# Side-chain swaps in a minibinder for a PH domain-containing protein

The target was a PH domain-containing protein from Dikarya.

Target sequence: MSSIWTALIRTHHITSRKKVGKLRSAASNHDIYALLRSGGCPGIMYCEGSESGVKDWVADVQRLRYKDFQLVKKAAEKQSDDDDDDGNGGGHGHGRRKSEINNRDEGGRLEEVGSVKEFGACMAERGVTRWWRNGMGYVHDD

Starting binder: MTTLQKVRQLHENFYSDIIELAKKVGSKEVKEALYAFALYVTLEYEDLMEKLREMKAAGLLDDEN

The predicted pose of the binder on its target:
């Protein structure tokens, strides 16, 4: 399976440098890209990679027992903002139209941002604004 | 505590309170509205903190160290 998978997690905080270090090693081991909003409330984690890499990384996060852990978007194929198909479409995502969607899933790395605003900007850059807003509790689609 | 530290503490307390309420509400729609509200307030709080840091750098805040 060569599709790109994603997951989104919300916690109360992400402040433990020891736990972040373990997550950085996990991202490397599972060859996934991870983005954390750390340092304040809420803690947010995005990941992107293979199905098995994303599922394994989510399991590693669960074992670290972050307060108020919620998997707000379960591991599933990436839902890009420029997909018109909201769930029942055929085919595998028209990959030939990928102009602004980066292949930032080079994997094996973890990045941190210190604000929800910055996190949202990163999600827009990766083309998943609708998806991540929905996971965080926005009830309106644009 | 500085003004910035006090405002950060107020936001953390608010966020914790809203999340605890959302966990206990039975209606999915009300729960989602509370999560959305918590996120909205967090974004406004981040804008406020950015402005307060600029005001501090410009000498407009009284430091209370």
């Amino acid at each position: 399976m060569s599709s790109i998978w994603t997951a989104l997690i919300r916690t109360h905080h992400i402040t433990s440098r020891k736990k972040v270090g373990k997550l950085r090693s996990a991202a490397s081991n599972h060859d996934i890209y991870a983005l954390l909003r750390s340092g304040g409330c809420p803690g947010i984690m995005y990941c992107e990679g293979s199905e098995s890499g994303v599922k394994d990384w989510v399991a590693d996060v669960q074992r670290l027992r972050y307060k108020d852990f919620q998997l707000v978007k379960k591991a599933a194929e990436k839902q890009s903002d420029d997909d018109d198909d909201d769930g029942n479409g055929g085919g595998h995502g028209h990959g030939r139209r990928k102009s602004e969607i980066n292949n930032r899933d080079e994997g094996g790395r973890l990045e941190e941002v210190g604000s929800v605003k910055e996190f949202g900007a990163c999600m827009a850059e990766r083309g998943v604004t609708r998806w991540w807003r929905n996971g965080m509790g926005y009830v309106h689609d644009d | 505590m500085t003004t910035l530290q006090k405002v950060r503490q107020l936001h953390e307390n608010f966020y914790s309170d809203i999340i605890e309420l959302a966990k206990k509400v039975g209606s999915k729609e009300v729960k989602e509205a509370l999560y959305a509200f918590a996120l909205y307030v967090t974004l406004e709080y981040e804008d406020l903190m950015e402005k307060l840091r600029e005001m501090k750098a410009a000498g407009l805040l009284d430091d209370e160290n």

Every structure and binding effect described here came from computational prediction, not laboratory measurement.

## Contacts along both binder helices

We began with two swaps in the binder's second helix, L39R and D47L, and predicted binding dropped sharply against the parent, meaning the best design so far. R39 hydrogen-bonded to the backbone of target G137, but L47 gave up the salt bridge to target K117, and binder Y35 and L43 lost their packing. Either swap could have been responsible.

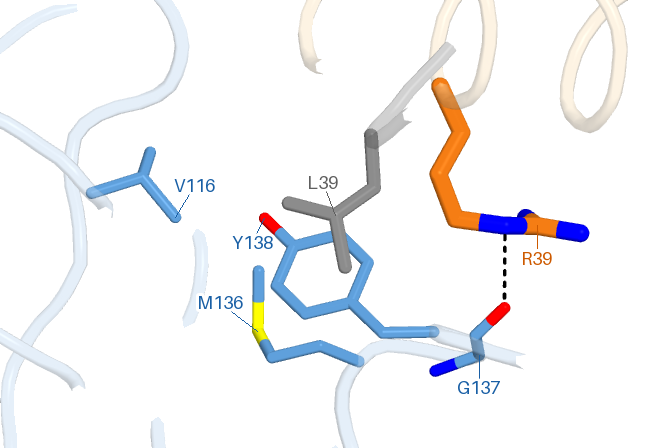
L39R near target V116, M136, G137 and Y138, with the old side chain gray, the new one orange and target residues blue. In every panel, a dashed line is a polar contact in that particular model; the text counts only contacts that most of the models share.

Next came Y15E, in the first helix, and the prediction was strongly unfavorable. The tyrosine had rested against target H12, C41 and P42. Glutamate kept only C41 of these and formed a salt bridge with target R10, apparently a poor exchange for a broad aromatic surface.

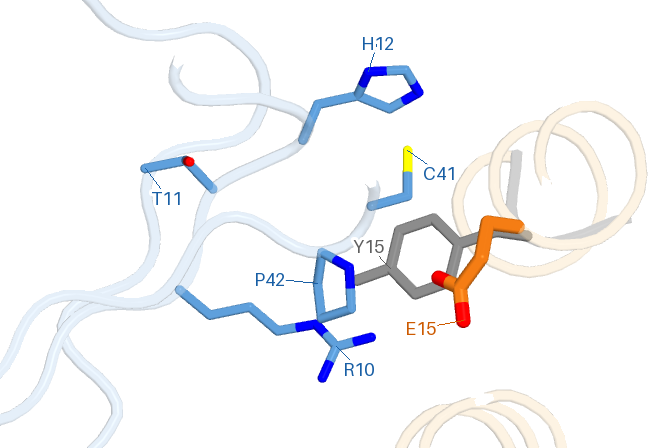
Y15E beside target R10, T11, H12, C41 and P42.

For E46F, in the second helix, the computed consequence was a large loss. The glutamate had paired with target R37 and hydrogen-bonded to the backbone of target V116 and K117. Phenylalanine can do neither, and the variant could not be placed reliably on the target.

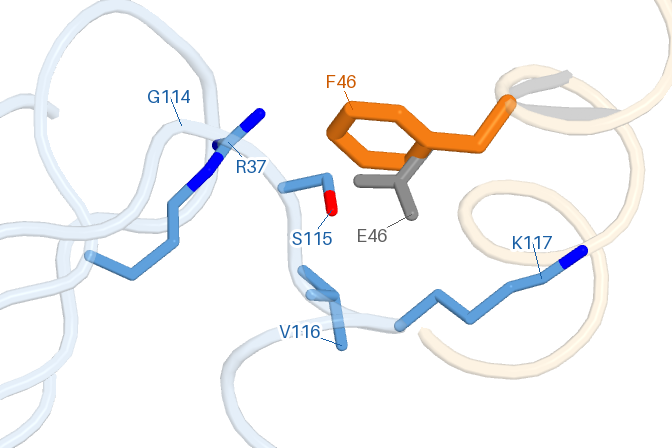
E46F laid onto the parent's pose, near target R37, G114, S115, V116 and K117.

With T2S and E54K, modelled binding moved in no clear direction. Neither position, one in a loop and one in the second helix, held a steady target contact before or after. The starting design remained the parent.

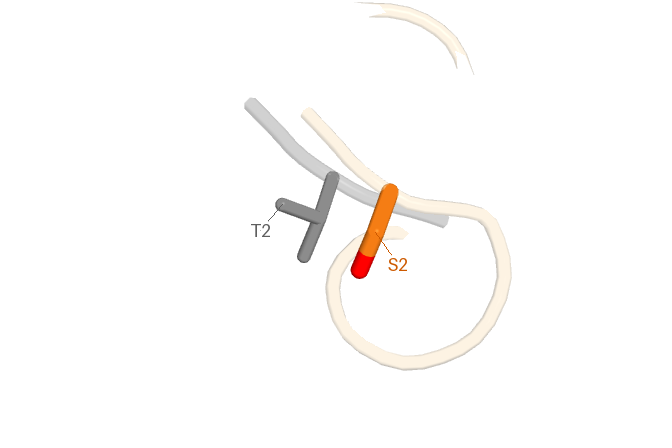
T2S, with no target residue close enough to draw.

K23N with E46Y was predicted to reduce affinity greatly. The pair removed the charges behind the salt bridges to target D68 and R37, and no dependable binding arrangement emerged. The result resembled E46F, leaving the cost of K23N itself unknown.

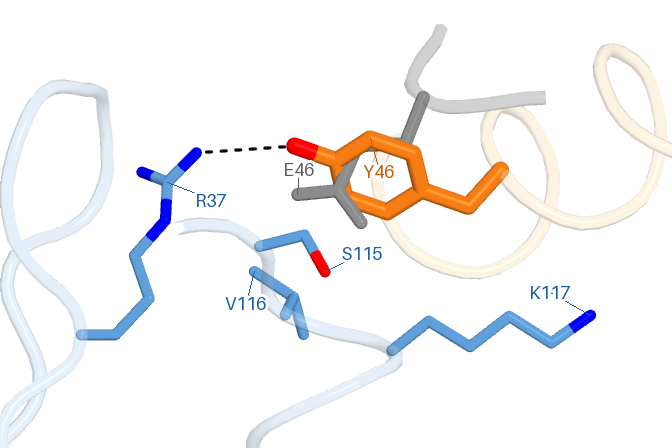
E46Y near target R37, S115, V116 and K117.

## Around target H12 and R37

Given S16F and I19E in the first helix, predicted binding rose, and this variant became the parent. The hydrogen bond to target H12 passed from binder S16 to E19, while F16 only grazed target H12 and K67. Binder A36 gained packing on target Y138, and binder Y15 lost contact with H12. The gains apparently outweighed placing E19 near the like charge of target D68, though neither swap was tested alone.

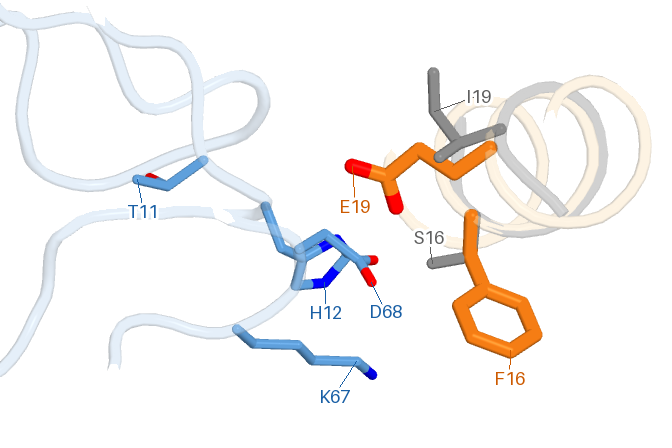
I19E and S16F near target T11, H12, K67 and D68.

Y15S and E46Q were evaluated together, and the computed verdict was strongly unfavorable. Serine removed the ring lying against target C41 and P42, while glutamine kept glutamate's size without the charge that suited target R37. The binder's placement became uncertain, and the two effects could not be separated.

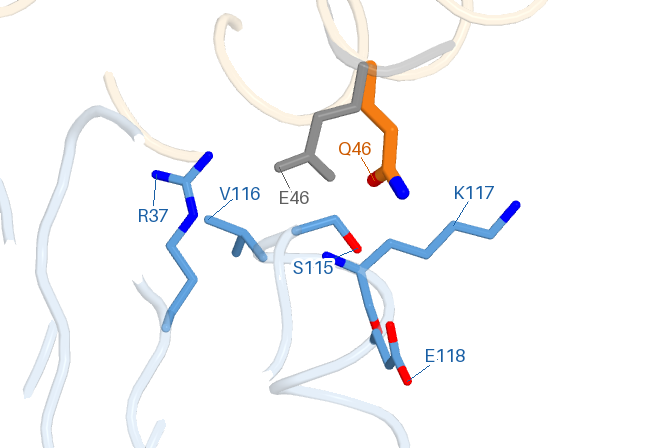
E46Q laid onto the parent's pose, near target R37, S115, V116, K117 and E118.

E46W brought a large predicted loss in complex formation. No trustworthy pose remained to inspect, but a bulky indole presumably could not replace a carboxylate held between target R37 and the nearby backbone.

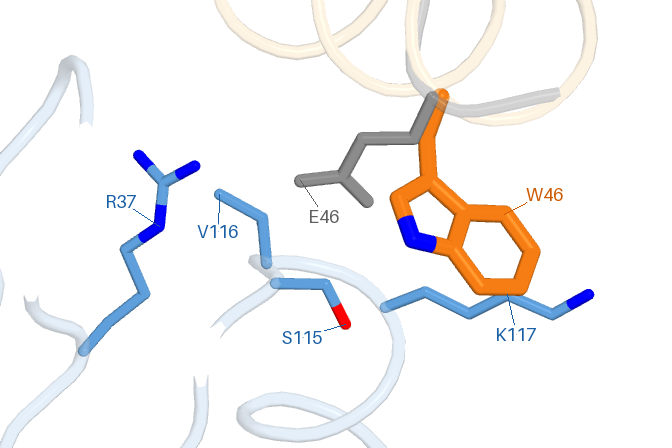
E46W laid onto the parent's pose, beside target R37, S115, V116 and K117.

## Around target R10, P42 and Y138

For Y35F with D47E, both in the second helix, predicted binding pointed upward, and both swaps were carried forward. F35 still lay against target R10, so the hydroxyl seemed dispensable. Binder D47 had by now only a glancing contact with target K117, and the longer glutamate restored the salt bridge. Binder L39 also settled against target V116 and M136, and binder A36 against target G137. The credit belonged to the pair.

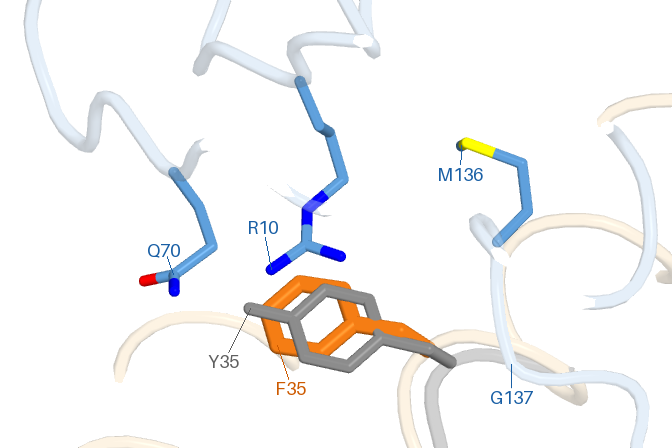
Y35F near target R10, Q70, M136 and G137.

Compared with this parent, Y15G was predicted to weaken affinity severely. Glycine left nothing to cover target C41 and P42, and the complex had no convincing geometry. Its flexibility may also have loosened the first helix.

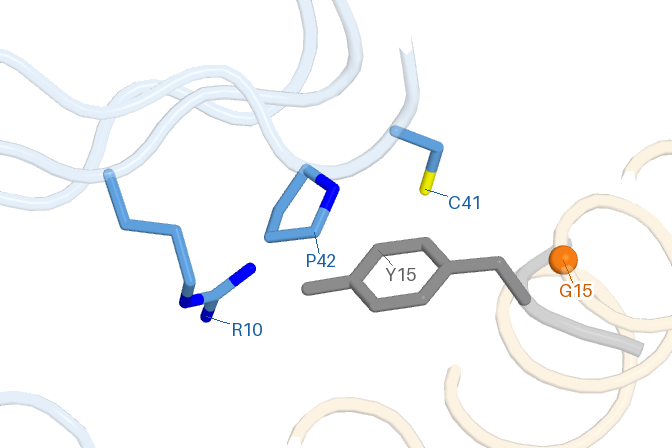
Y15G beside target R10, C41 and P42.

With Y40D alone, modelled binding rose, giving a new parent. The tyrosine, in the second helix, had merely brushed target Y138, whereas aspartate packed against it and made a hydrogen bond. A short hydrogen-bond acceptor seemed to suit that neighbor better than another ring. Binder E32 and L39 also gained contact with target G137 and P42, respectively.

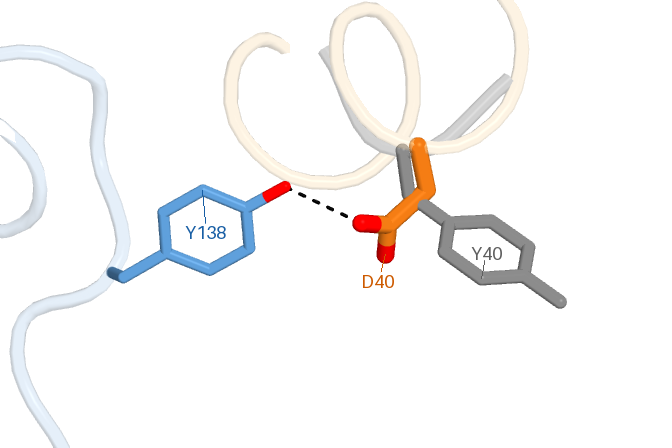
Y40D beside target Y138.

## The second helix at target V116

The next trial combined E46D and E47A, and the prediction was unfavorable. D46 kept the salt bridge to target R37 and the hydrogen bond to the backbone of target V116, but lost the packing on V116 and the bond to the backbone of target K117. Binder E47 no longer had a steady contact in this parent, so aspartate's shorter reach was the likelier cause, though it was not isolated.

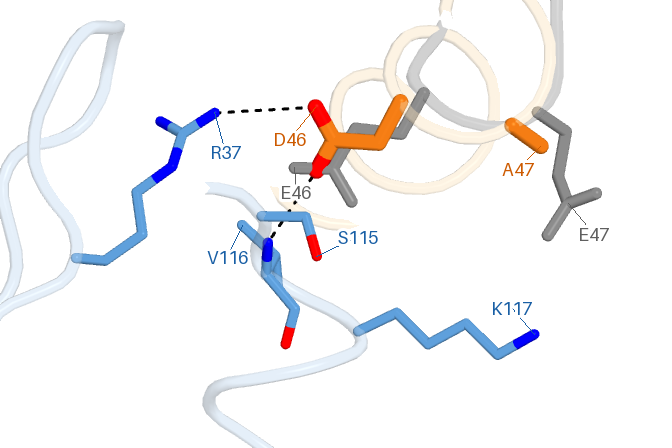
E46D and E47A near target R37, S115, V116 and K117.

The computed consequence of T42Y was a large loss of binding. The small threonine had sat lightly against target C41, P42 and V116. Tyrosine may have been too big for that space, but with the pose unresolved, crowding was only an inference.

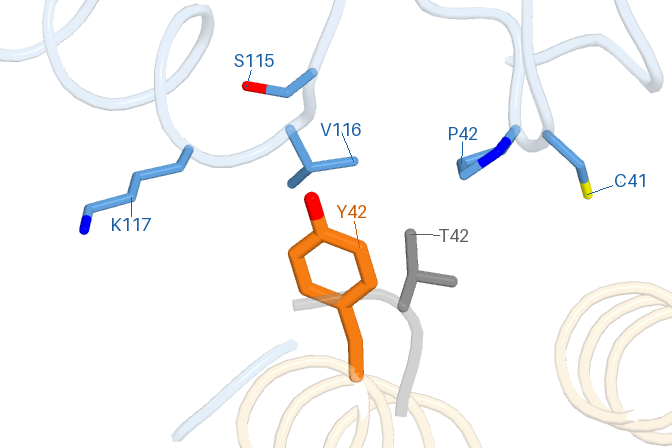
T42Y near target C41, P42, S115, V116 and K117.

## The target's loops and the R37 site

For H11L with D40V, predicted binding headed steeply downward. In the first helix, L11 lost the contact that histidine had made with target C41. V40 still touched target Y138 but could not hydrogen-bond to it, and binder E32 came away from target G137 and V139. A new salt bridge from binder E50 to target K117 evidently did not compensate.

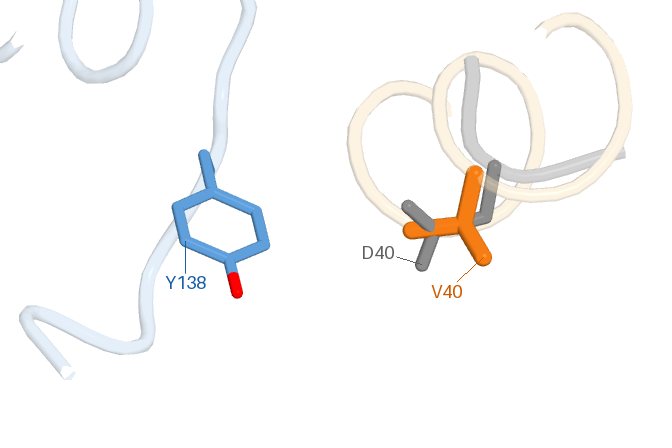
D40V beside target Y138.

E32D, in the second helix, was predicted to leave affinity about the same, and the parent was kept. The shorter side chain stayed against target G137 and let go of target V139, suggesting that the latter contact mattered little.

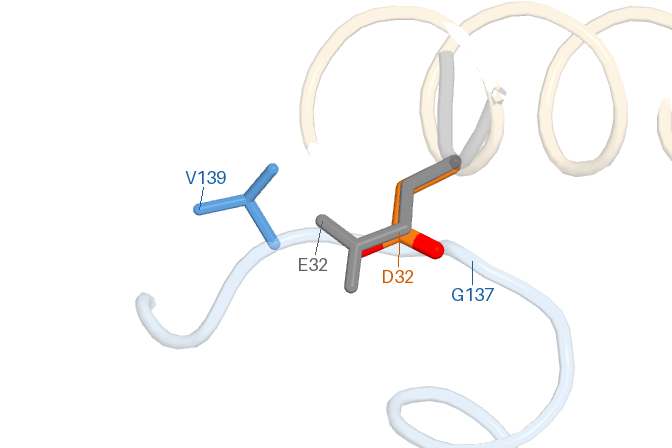
E32D near target G137 and V139.

Given R8Y and D40L, expected binding dropped. Binder R8, in the first helix, had only skimmed target G39, and tyrosine found no steady partner. L40, like valine before it, touched target Y138 without a hydrogen bond, and binder E32 again lost its contacts. This fitted a preference for a polar group at position 40, although both hydrophobic replacements came with another swap.

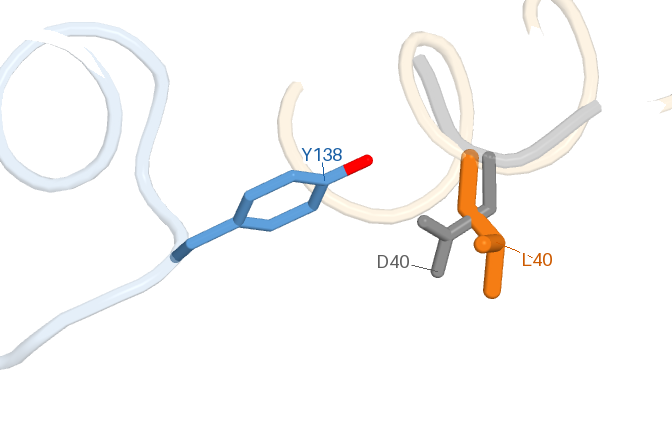
D40L beside target Y138.

E46W was evaluated again, on the current parent, and the prediction was strongly unfavorable. As before, the carboxylate that engaged target R37 and the backbone of target V116 and K117 was gone, and no reliable placement was found. The intervening gains elsewhere did not rescue it.

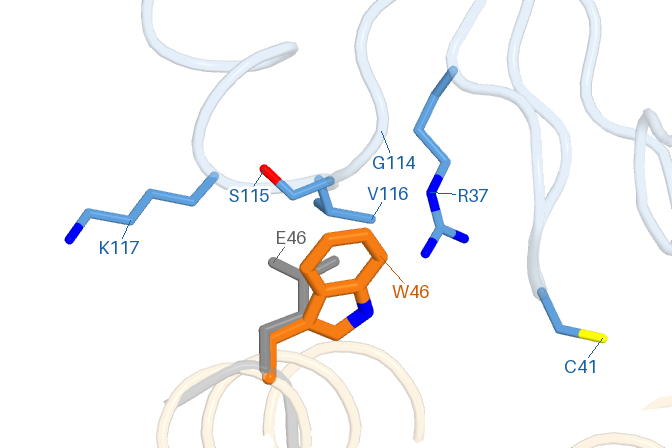
E46W laid onto the parent's pose, near target R37, C41, G114, S115, V116 and K117.

## The whole interface

The best design carried S16F, I19E, Y35F, Y40D and D47E. It was predicted to bind far better than the start, with a confidently modelled interface.

Final binder: MTTLQKVRQLHENFYFDIEELAKKVGSKEVKEALFAFALDVTLEYEELMEKLREMKAAGLLDDEN

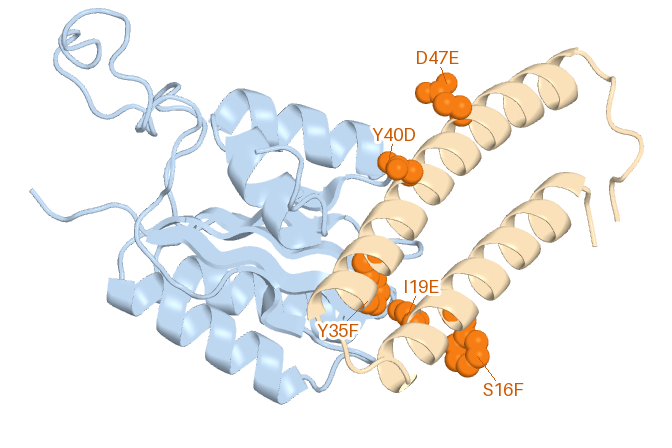
The final complex, with the target pale blue, the binder pale orange and side chains differing from the start as orange spheres.

So what did this target want? The predictions most consistently favored glutamate at binder position 46, with the charge to pair with target R37 and the length to reach the backbone of target V116 and K117. They also favored keeping the aromatic Y15 against target C41 and P42, and a short hydrogen-bond acceptor at binder position 40, facing target Y138.

Around these, the favored binder placed hydrophobic L39 and L43 against target V116, F35 against target R10 and H11 against target C41. Its E19 hydrogen-bonded to target H12, and its K23 paired with target D68. None of these positions was changed alone, so their individual worth was less certain.

The predictions argued against aromatic rings at binder positions 42 and 46, against removing the ring at 15 and, more tentatively, against hydrophobic side chains at 40. They also gave no support to buying a new salt bridge at the price of established packing.